Substitutions in a minibinder against a bacterial NAD binding domain

Target, the NAD binding domain of a bacterial 6-phosphogluconate dehydrogenase family protein: MQLGMIGLGRMGANIVRRVVKGGHECVVYDHNPDAVKALAGEDNTTGVSSLRELRDRLSAPRVVWVMVPAGNITTGVIKELAETLDSGDIVIDGGNTYYRDDITHAKLLSDKGIHLLDTGTSGACGAWSVATV

Starting minibinder, 92 residues: DLHDIIDLVIEEYEDEADEIVKKVKSAKERRKLRRVIKILARAGKKAPKTGRRQIVLVIIKTSSPEAKRAARRIARLFMRLVPNLRVRLRFQ

The binder's first helix lies along a target helix bearing R10, M11, I15 and R18, and reaches target W65 on a strand. Its first strand pairs with the backbone of target A127 to V133, and its other helices also touch the site.

Every structure and binding outcome here is computed, not measured. Each design is built from and compared with the reference, the best design so far. Residues belong to the binder unless marked as the target's.

1. Does K61→P gain or lose affinity compared with the starting design? Prediction: neither; affinity is about the same. K61, on the first strand, rests against target T132 and shares a backbone hydrogen bond with target V133. Proline, which has no backbone NH, only packs against target V133, suggesting that this end of the pairing is forgiving. The reference stays.

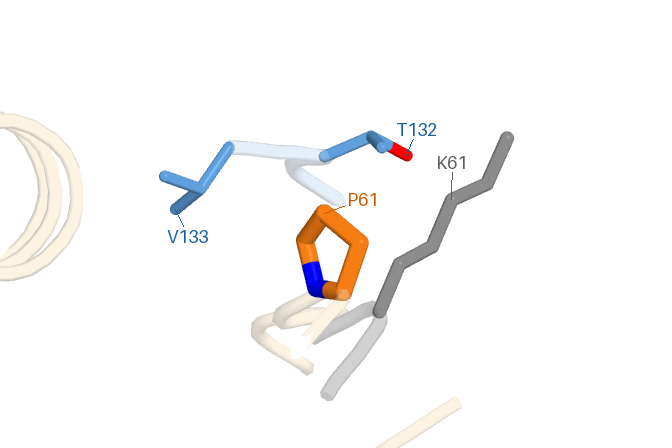
K61→P beside target T132 and V133, with the old side chain gray, the new one orange and target residues blue. Throughout, dashed lines are the polar contacts of just the one model drawn; the description keeps to bonds found in a majority of the models.

2. How do L2→Y, E12→D and R53→L affect recognition of the target? Prediction: recognition suffers greatly. In the reference, L2 touches target V63, E12 forms a salt bridge with target R18, and the backbone of loop residue R53 bonds to target A127. The variant cannot be placed reliably, so its contacts offer no explanation. It is set aside.

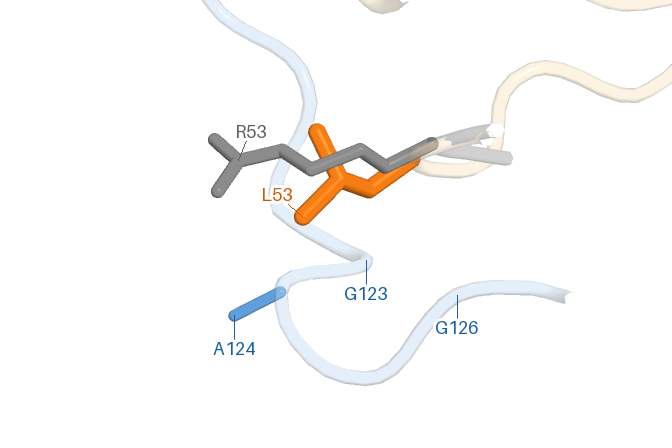
R53→L near target G123, A124 and G126, with the variant laid onto the reference pose.

3. Is a design with L8→S, E16→W and I55→V worth synthesizing for tighter binding? Prediction: no, it probably binds worse. In the first helix, small polar serine gives up most of leucine's packing against target R18, V19 and G22, while tryptophan touches target R10 without glutamate's salt bridge. Valine preserves the strand contacts, so the helix substitutions are the likelier causes. None is kept.

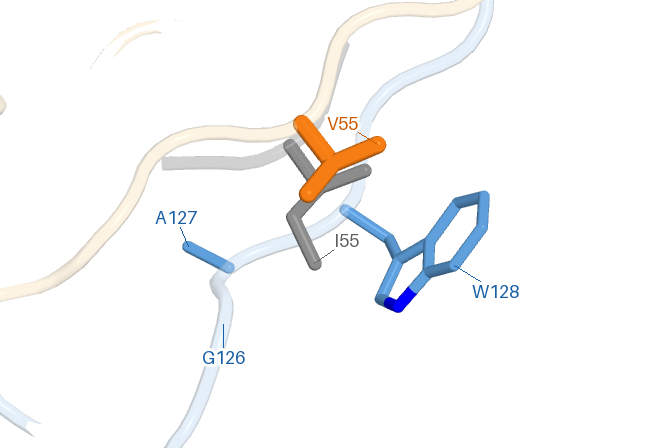
I55→V beside target G126, A127 and W128.

4. Do L2→V, I6→W and E12→I leave the target more firmly bound? Prediction: no, far less firmly. These first-helix positions originally meet target V63, W65 and R18, respectively. Tryptophan may crowd the site and isoleucine cannot form a salt bridge, but with no dependable model of this complex, both ideas are conjecture. The reference stays.

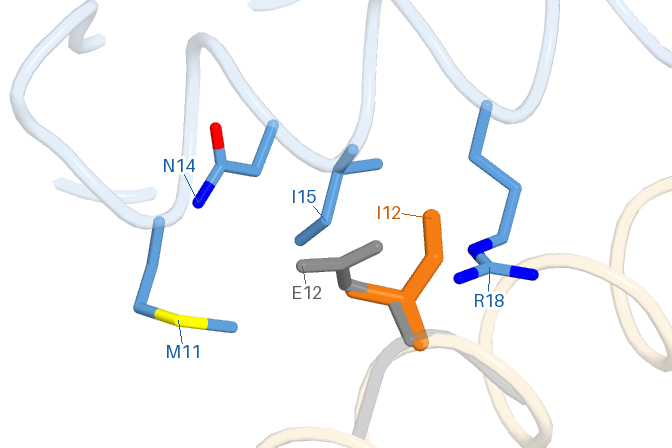
E12→I near target N14, I15 and R18, with the variant laid onto the reference pose.

5. Would E11→W, I59→Y and K61→I count as affinity maturation? Prediction: no, affinity stays roughly flat. Tryptophan still leans on target R18, though the salt bridge goes. Both strand positions keep their backbone bonds, which many side chains can support, and Y59 adds contact with target V130. Nothing is carried forward.

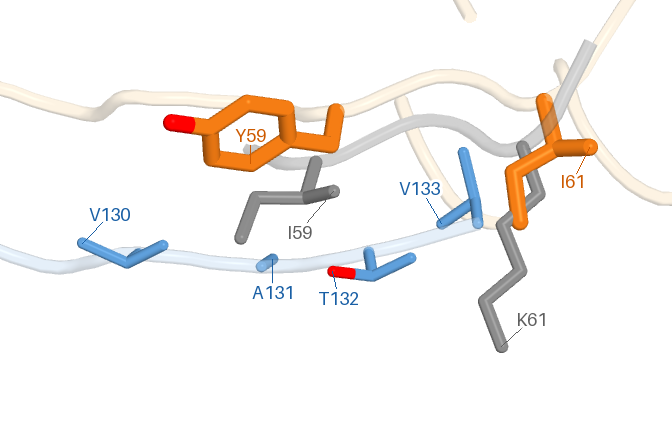
I59→Y and K61→I along target V130 to V133.

6. If we swap in E12→Y, E16→K and N84→L, does the binder hold on differently? Prediction: yes, its hold weakens. Y12 still meets target N14 and R18 but has no salt bridge, and K16 loses contact with target R10 and M11. Loop residue L84 newly touches target D118. Removing acids opposite arginines is a plausible cost, though not tested alone. The reference stays.

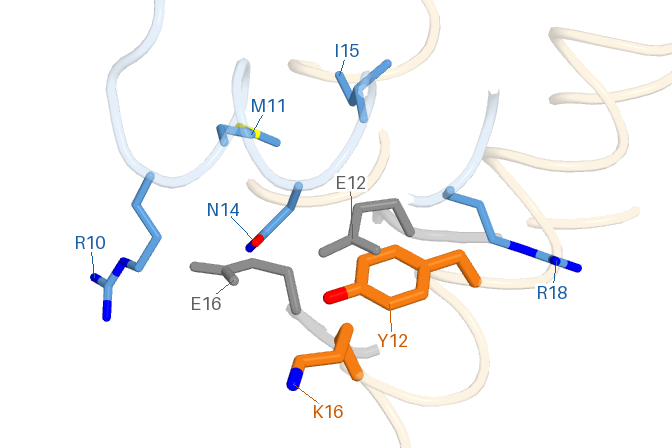
E12→Y and E16→K near target R10, M11, N14 and R18.

7. Does a design with I55→N and L81→Y gain or lose affinity? Prediction: it gains affinity. On the first strand, N55 stays against target W128 and adds a hydrogen bond to target S129, although backbone bonding to target A127 is lost. In the third helix, the longer tyrosine trades target W65 for target M11 and M67, and methionines often suit aromatic rings. R88 also reaches target W128. Either substitution could be responsible, and both enter the new reference.

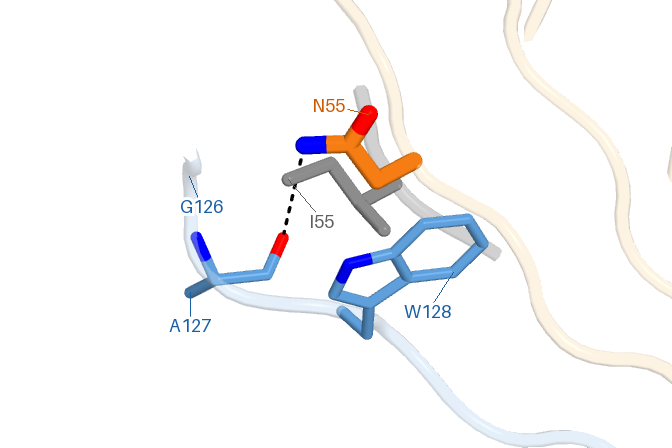
I55→N beside target G126, A127 and W128.

8. What do V36→W and P83→N do to recognition? Prediction: recognition suffers. In the second helix, tryptophan only grazes target V133, as valine does. Loop residue N83 stays on target D118 and bonds to the backbone of target D93. However, the binder shifts, and its first helix loses some packing on target V63, V19 and R18, which may outweigh the new contacts. Neither is kept.

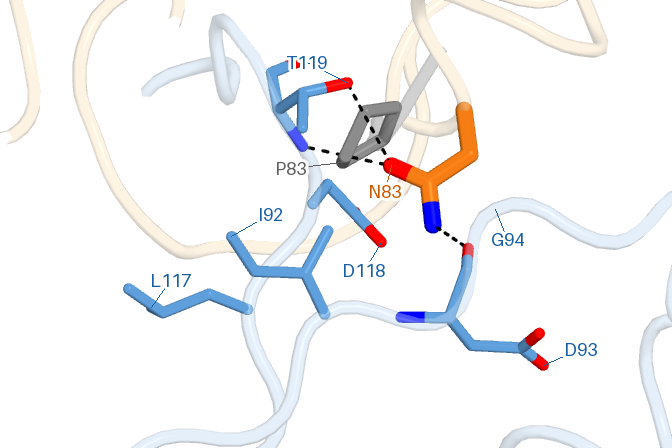
P83→N near target D93, L117 and D118.

9. Is L77→F worth synthesizing for tighter binding? Prediction: yes, likely worth it. L77, in the third helix, has no consistent target contact, whereas phenylalanine reaches target M11. The added hydrophobic packing probably explains the gain, even though E11 lets go of target R18 and L8 of target V19. This design becomes the reference.

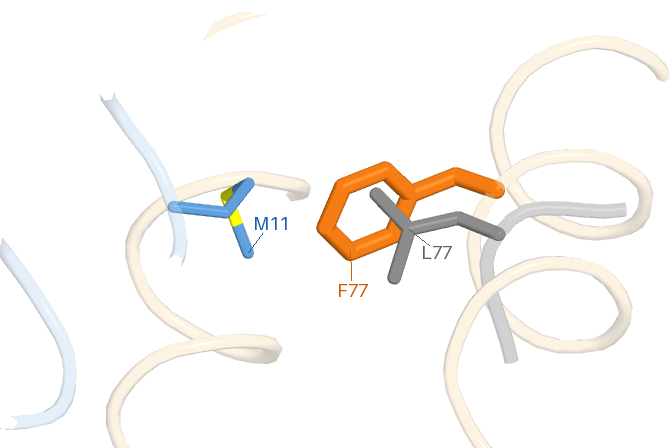
L77→F beside target M11.

10. Is the target held more firmly with I5→L, N55→I and R80→T? Prediction: no, less firmly. L5 keeps isoleucine's partners in the first helix. Restoring I55 exchanges a hydrogen bond to target G126 for backbone pairing with target A127, while R86 and R88 leave target W128. T80 touches target N96 without the earlier backbone bond. This fits a preference for N55 without isolating it. The reference stays.

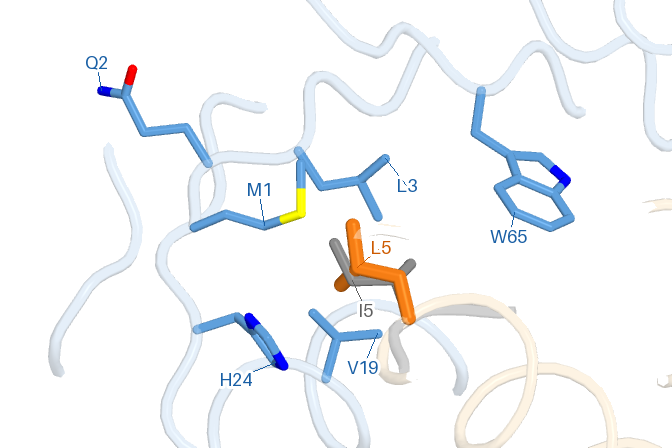
I5→L among target M1, L3, V19 and H24.

11. Would L8→F and R53→Y mature affinity? Prediction: no, they erode it severely. F8 keeps target R18 and G22 and adds target V19. Y53 packs against target G120 and S122, where arginine only brushes target A124. Elsewhere, R80 and N84 lose hydrogen bonds to target N96 and G120, but the contacts do not readily explain so large a drop. Neither is kept.

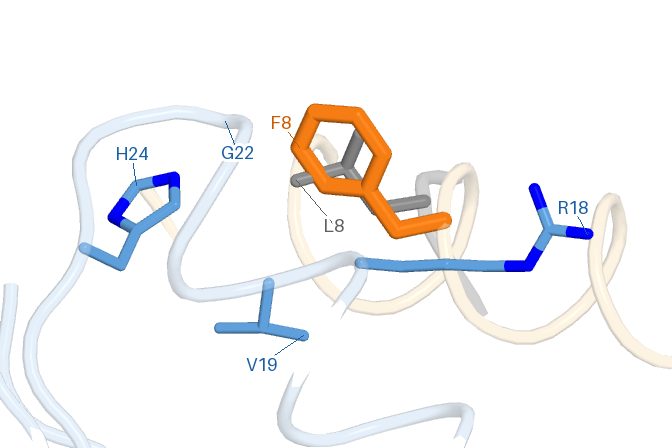
L8→F near target R18, V19 and G22.

12. With L57→E, K61→P and R80→N swapped in, does the binder's hold change? Prediction: not really. Glutamate loses leucine's packing on target V130 but preserves backbone pairing with target S129 and A131. P61 and N80 replace backbone bonds to target V133 and N96 with packing. The middle of the strand stays paired, which may be enough. The reference stays.

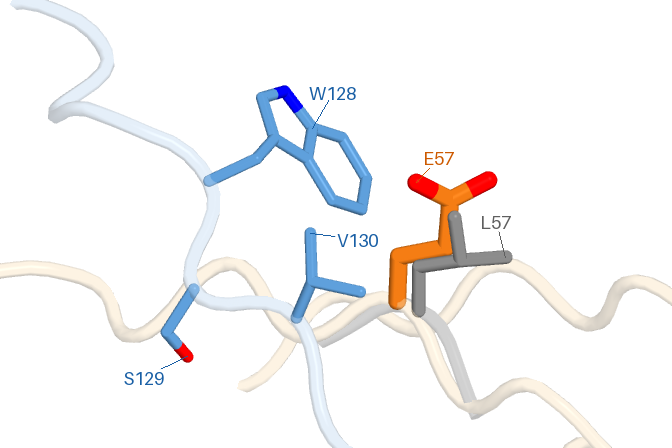
L57→E beside target W128, S129 and V130.

13. Do D4→Y and N84→L raise or lower affinity? Prediction: they lower it. D4, in the first helix, hydrogen-bonds to target H24, which tyrosine hardly meets. L84 rests on target T119, but its nonpolar side chain cannot replace asparagine's bond to the backbone of target G120. Either polar loss could matter, and the design is set aside.

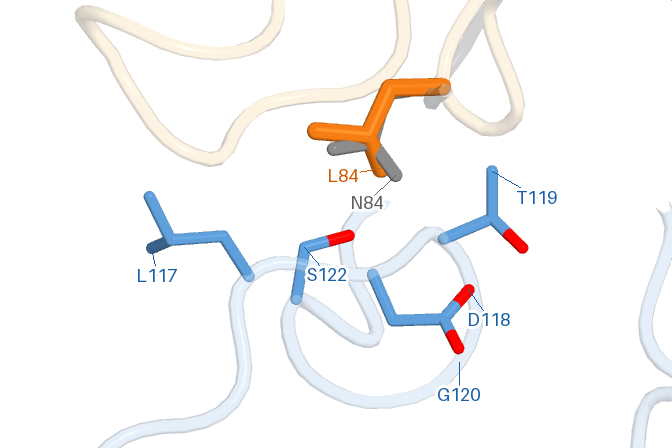
N84→L near target D118, T119 and G120.

14. How does recognition respond to E16→Q, I59→Y and R86→A? Prediction: it looks essentially the same. Neutral glutamine loses the salt bridge to target R10, and alanine, on the second strand, scarcely reaches target W128. Y59 keeps isoleucine's contacts. The losses may be minor, or offset by new packing from I5, L8 and E11. Nothing is carried forward.

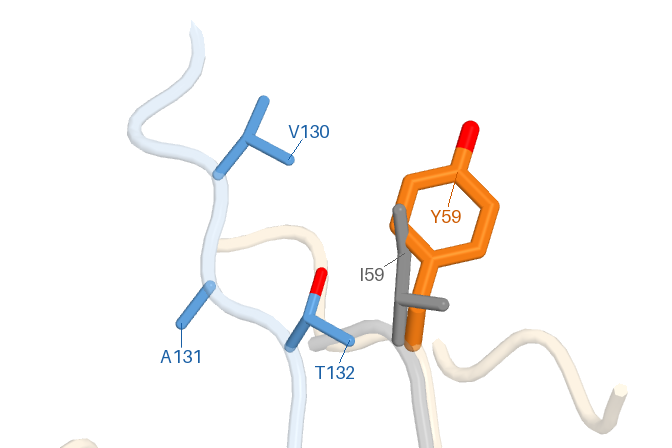
I59→Y beside target V130, A131 and T132.

15. If tighter binding is the goal, is a design with D1→S, P48→M and L57→E worth making? Prediction: yes, probably. Position 1 remains at the fringe, near target M1 and H24. In the second helix, flexible, hydrophobic M48 reaches target W65, where proline has no lasting contact. E57 again keeps its backbone bonds but leaves target V130, and E11 regains its salt bridge with target R18. Methionine is a plausible contributor, but is not tested alone. All three enter the new reference.

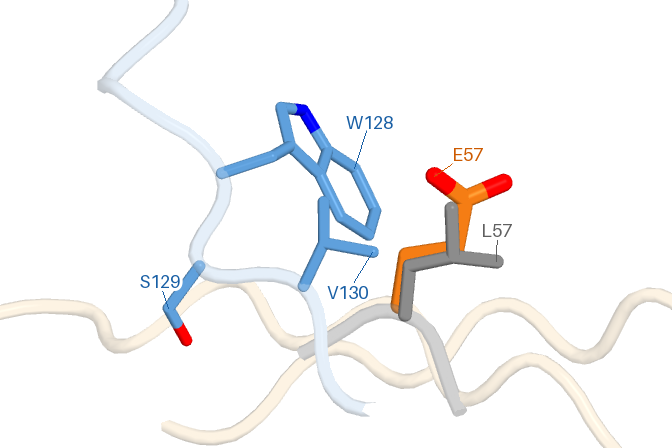
L57→E alongside target W128, S129 and V130.

16. Does I60→M leave the target more firmly bound? Prediction: no, about as firmly. Both hydrophobic side chains rest against target V133 from the first strand, and methionine's extra length finds no new partner. The reference stays.

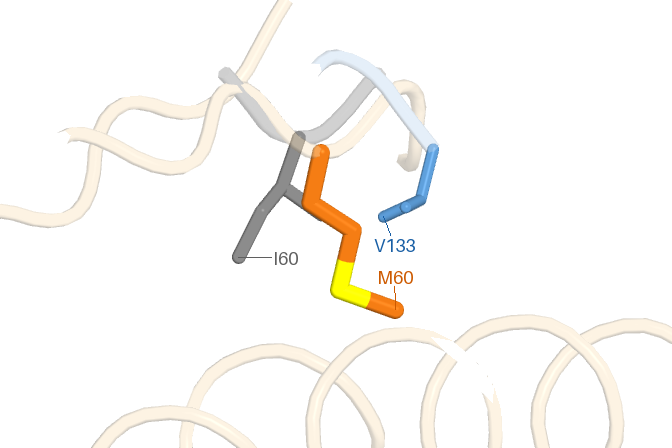
I60→M beside target V133.

17. Would I6→Y and L8→E be affinity-maturing? Prediction: no, they erode affinity. In the first helix, Y6 keeps target W65 and adds target I92, but E8 retains only target V19, losing target R18 and G22. I5 also leaves target L3. Charge may suit leucine's spot poorly, or tyrosine's bulk may disturb the packing. Neither is kept.

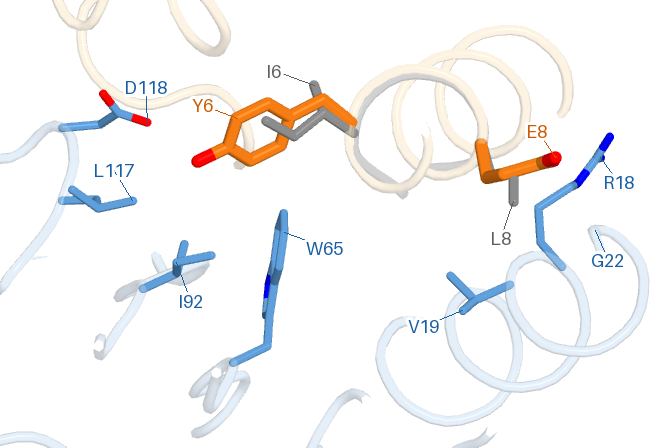
L8→E and I6→Y near target R18, V19, G22, W65 and I92.

The best overall is design 15, predicted to bind far better than the start, with a confidently modelled interface. It carries D1→S, P48→M, I55→N, L57→E, L77→F and L81→Y.

Its sequence: SLHDIIDLVIEEYEDEADEIVKKVKSAKERRKLRRVIKILARAGKKAMKTGRRQNVEVIIKTSSPEAKRAARRIARFFMRYVPNLRVRLRFQ

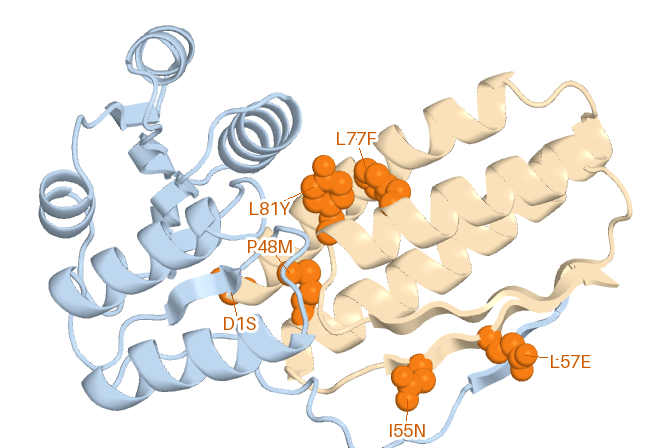
The final complex, with the target pale blue, the binder pale orange and side chains that differ from the start as orange spheres.

The predictions favor a first helix with aliphatic I5, I6, L8 and V9 against target I15, V19 and W65, and acidic residues, especially E12, facing target R18. They also favor hydrophobic side chains long enough to reach in from the other helices. F77 on target M11 has the clearest support, while Y81 on target M11 and M67, and M48 on target W65, appear in improved combinations. Along target S129 to V133, backbone pairing seems to matter more than side-chain identity: positions 57, 59, 60 and 61 tolerate the substitutions tried, while hydrogen-bonding asparagine appears preferable at 55.

The predictions argue against large aromatics at 6, lysine or tryptophan at 16, leucine at 84, and replacing L2, L8, E12 or R53. These cautions all come from combined substitutions, so each one's share of the loss is uncertain.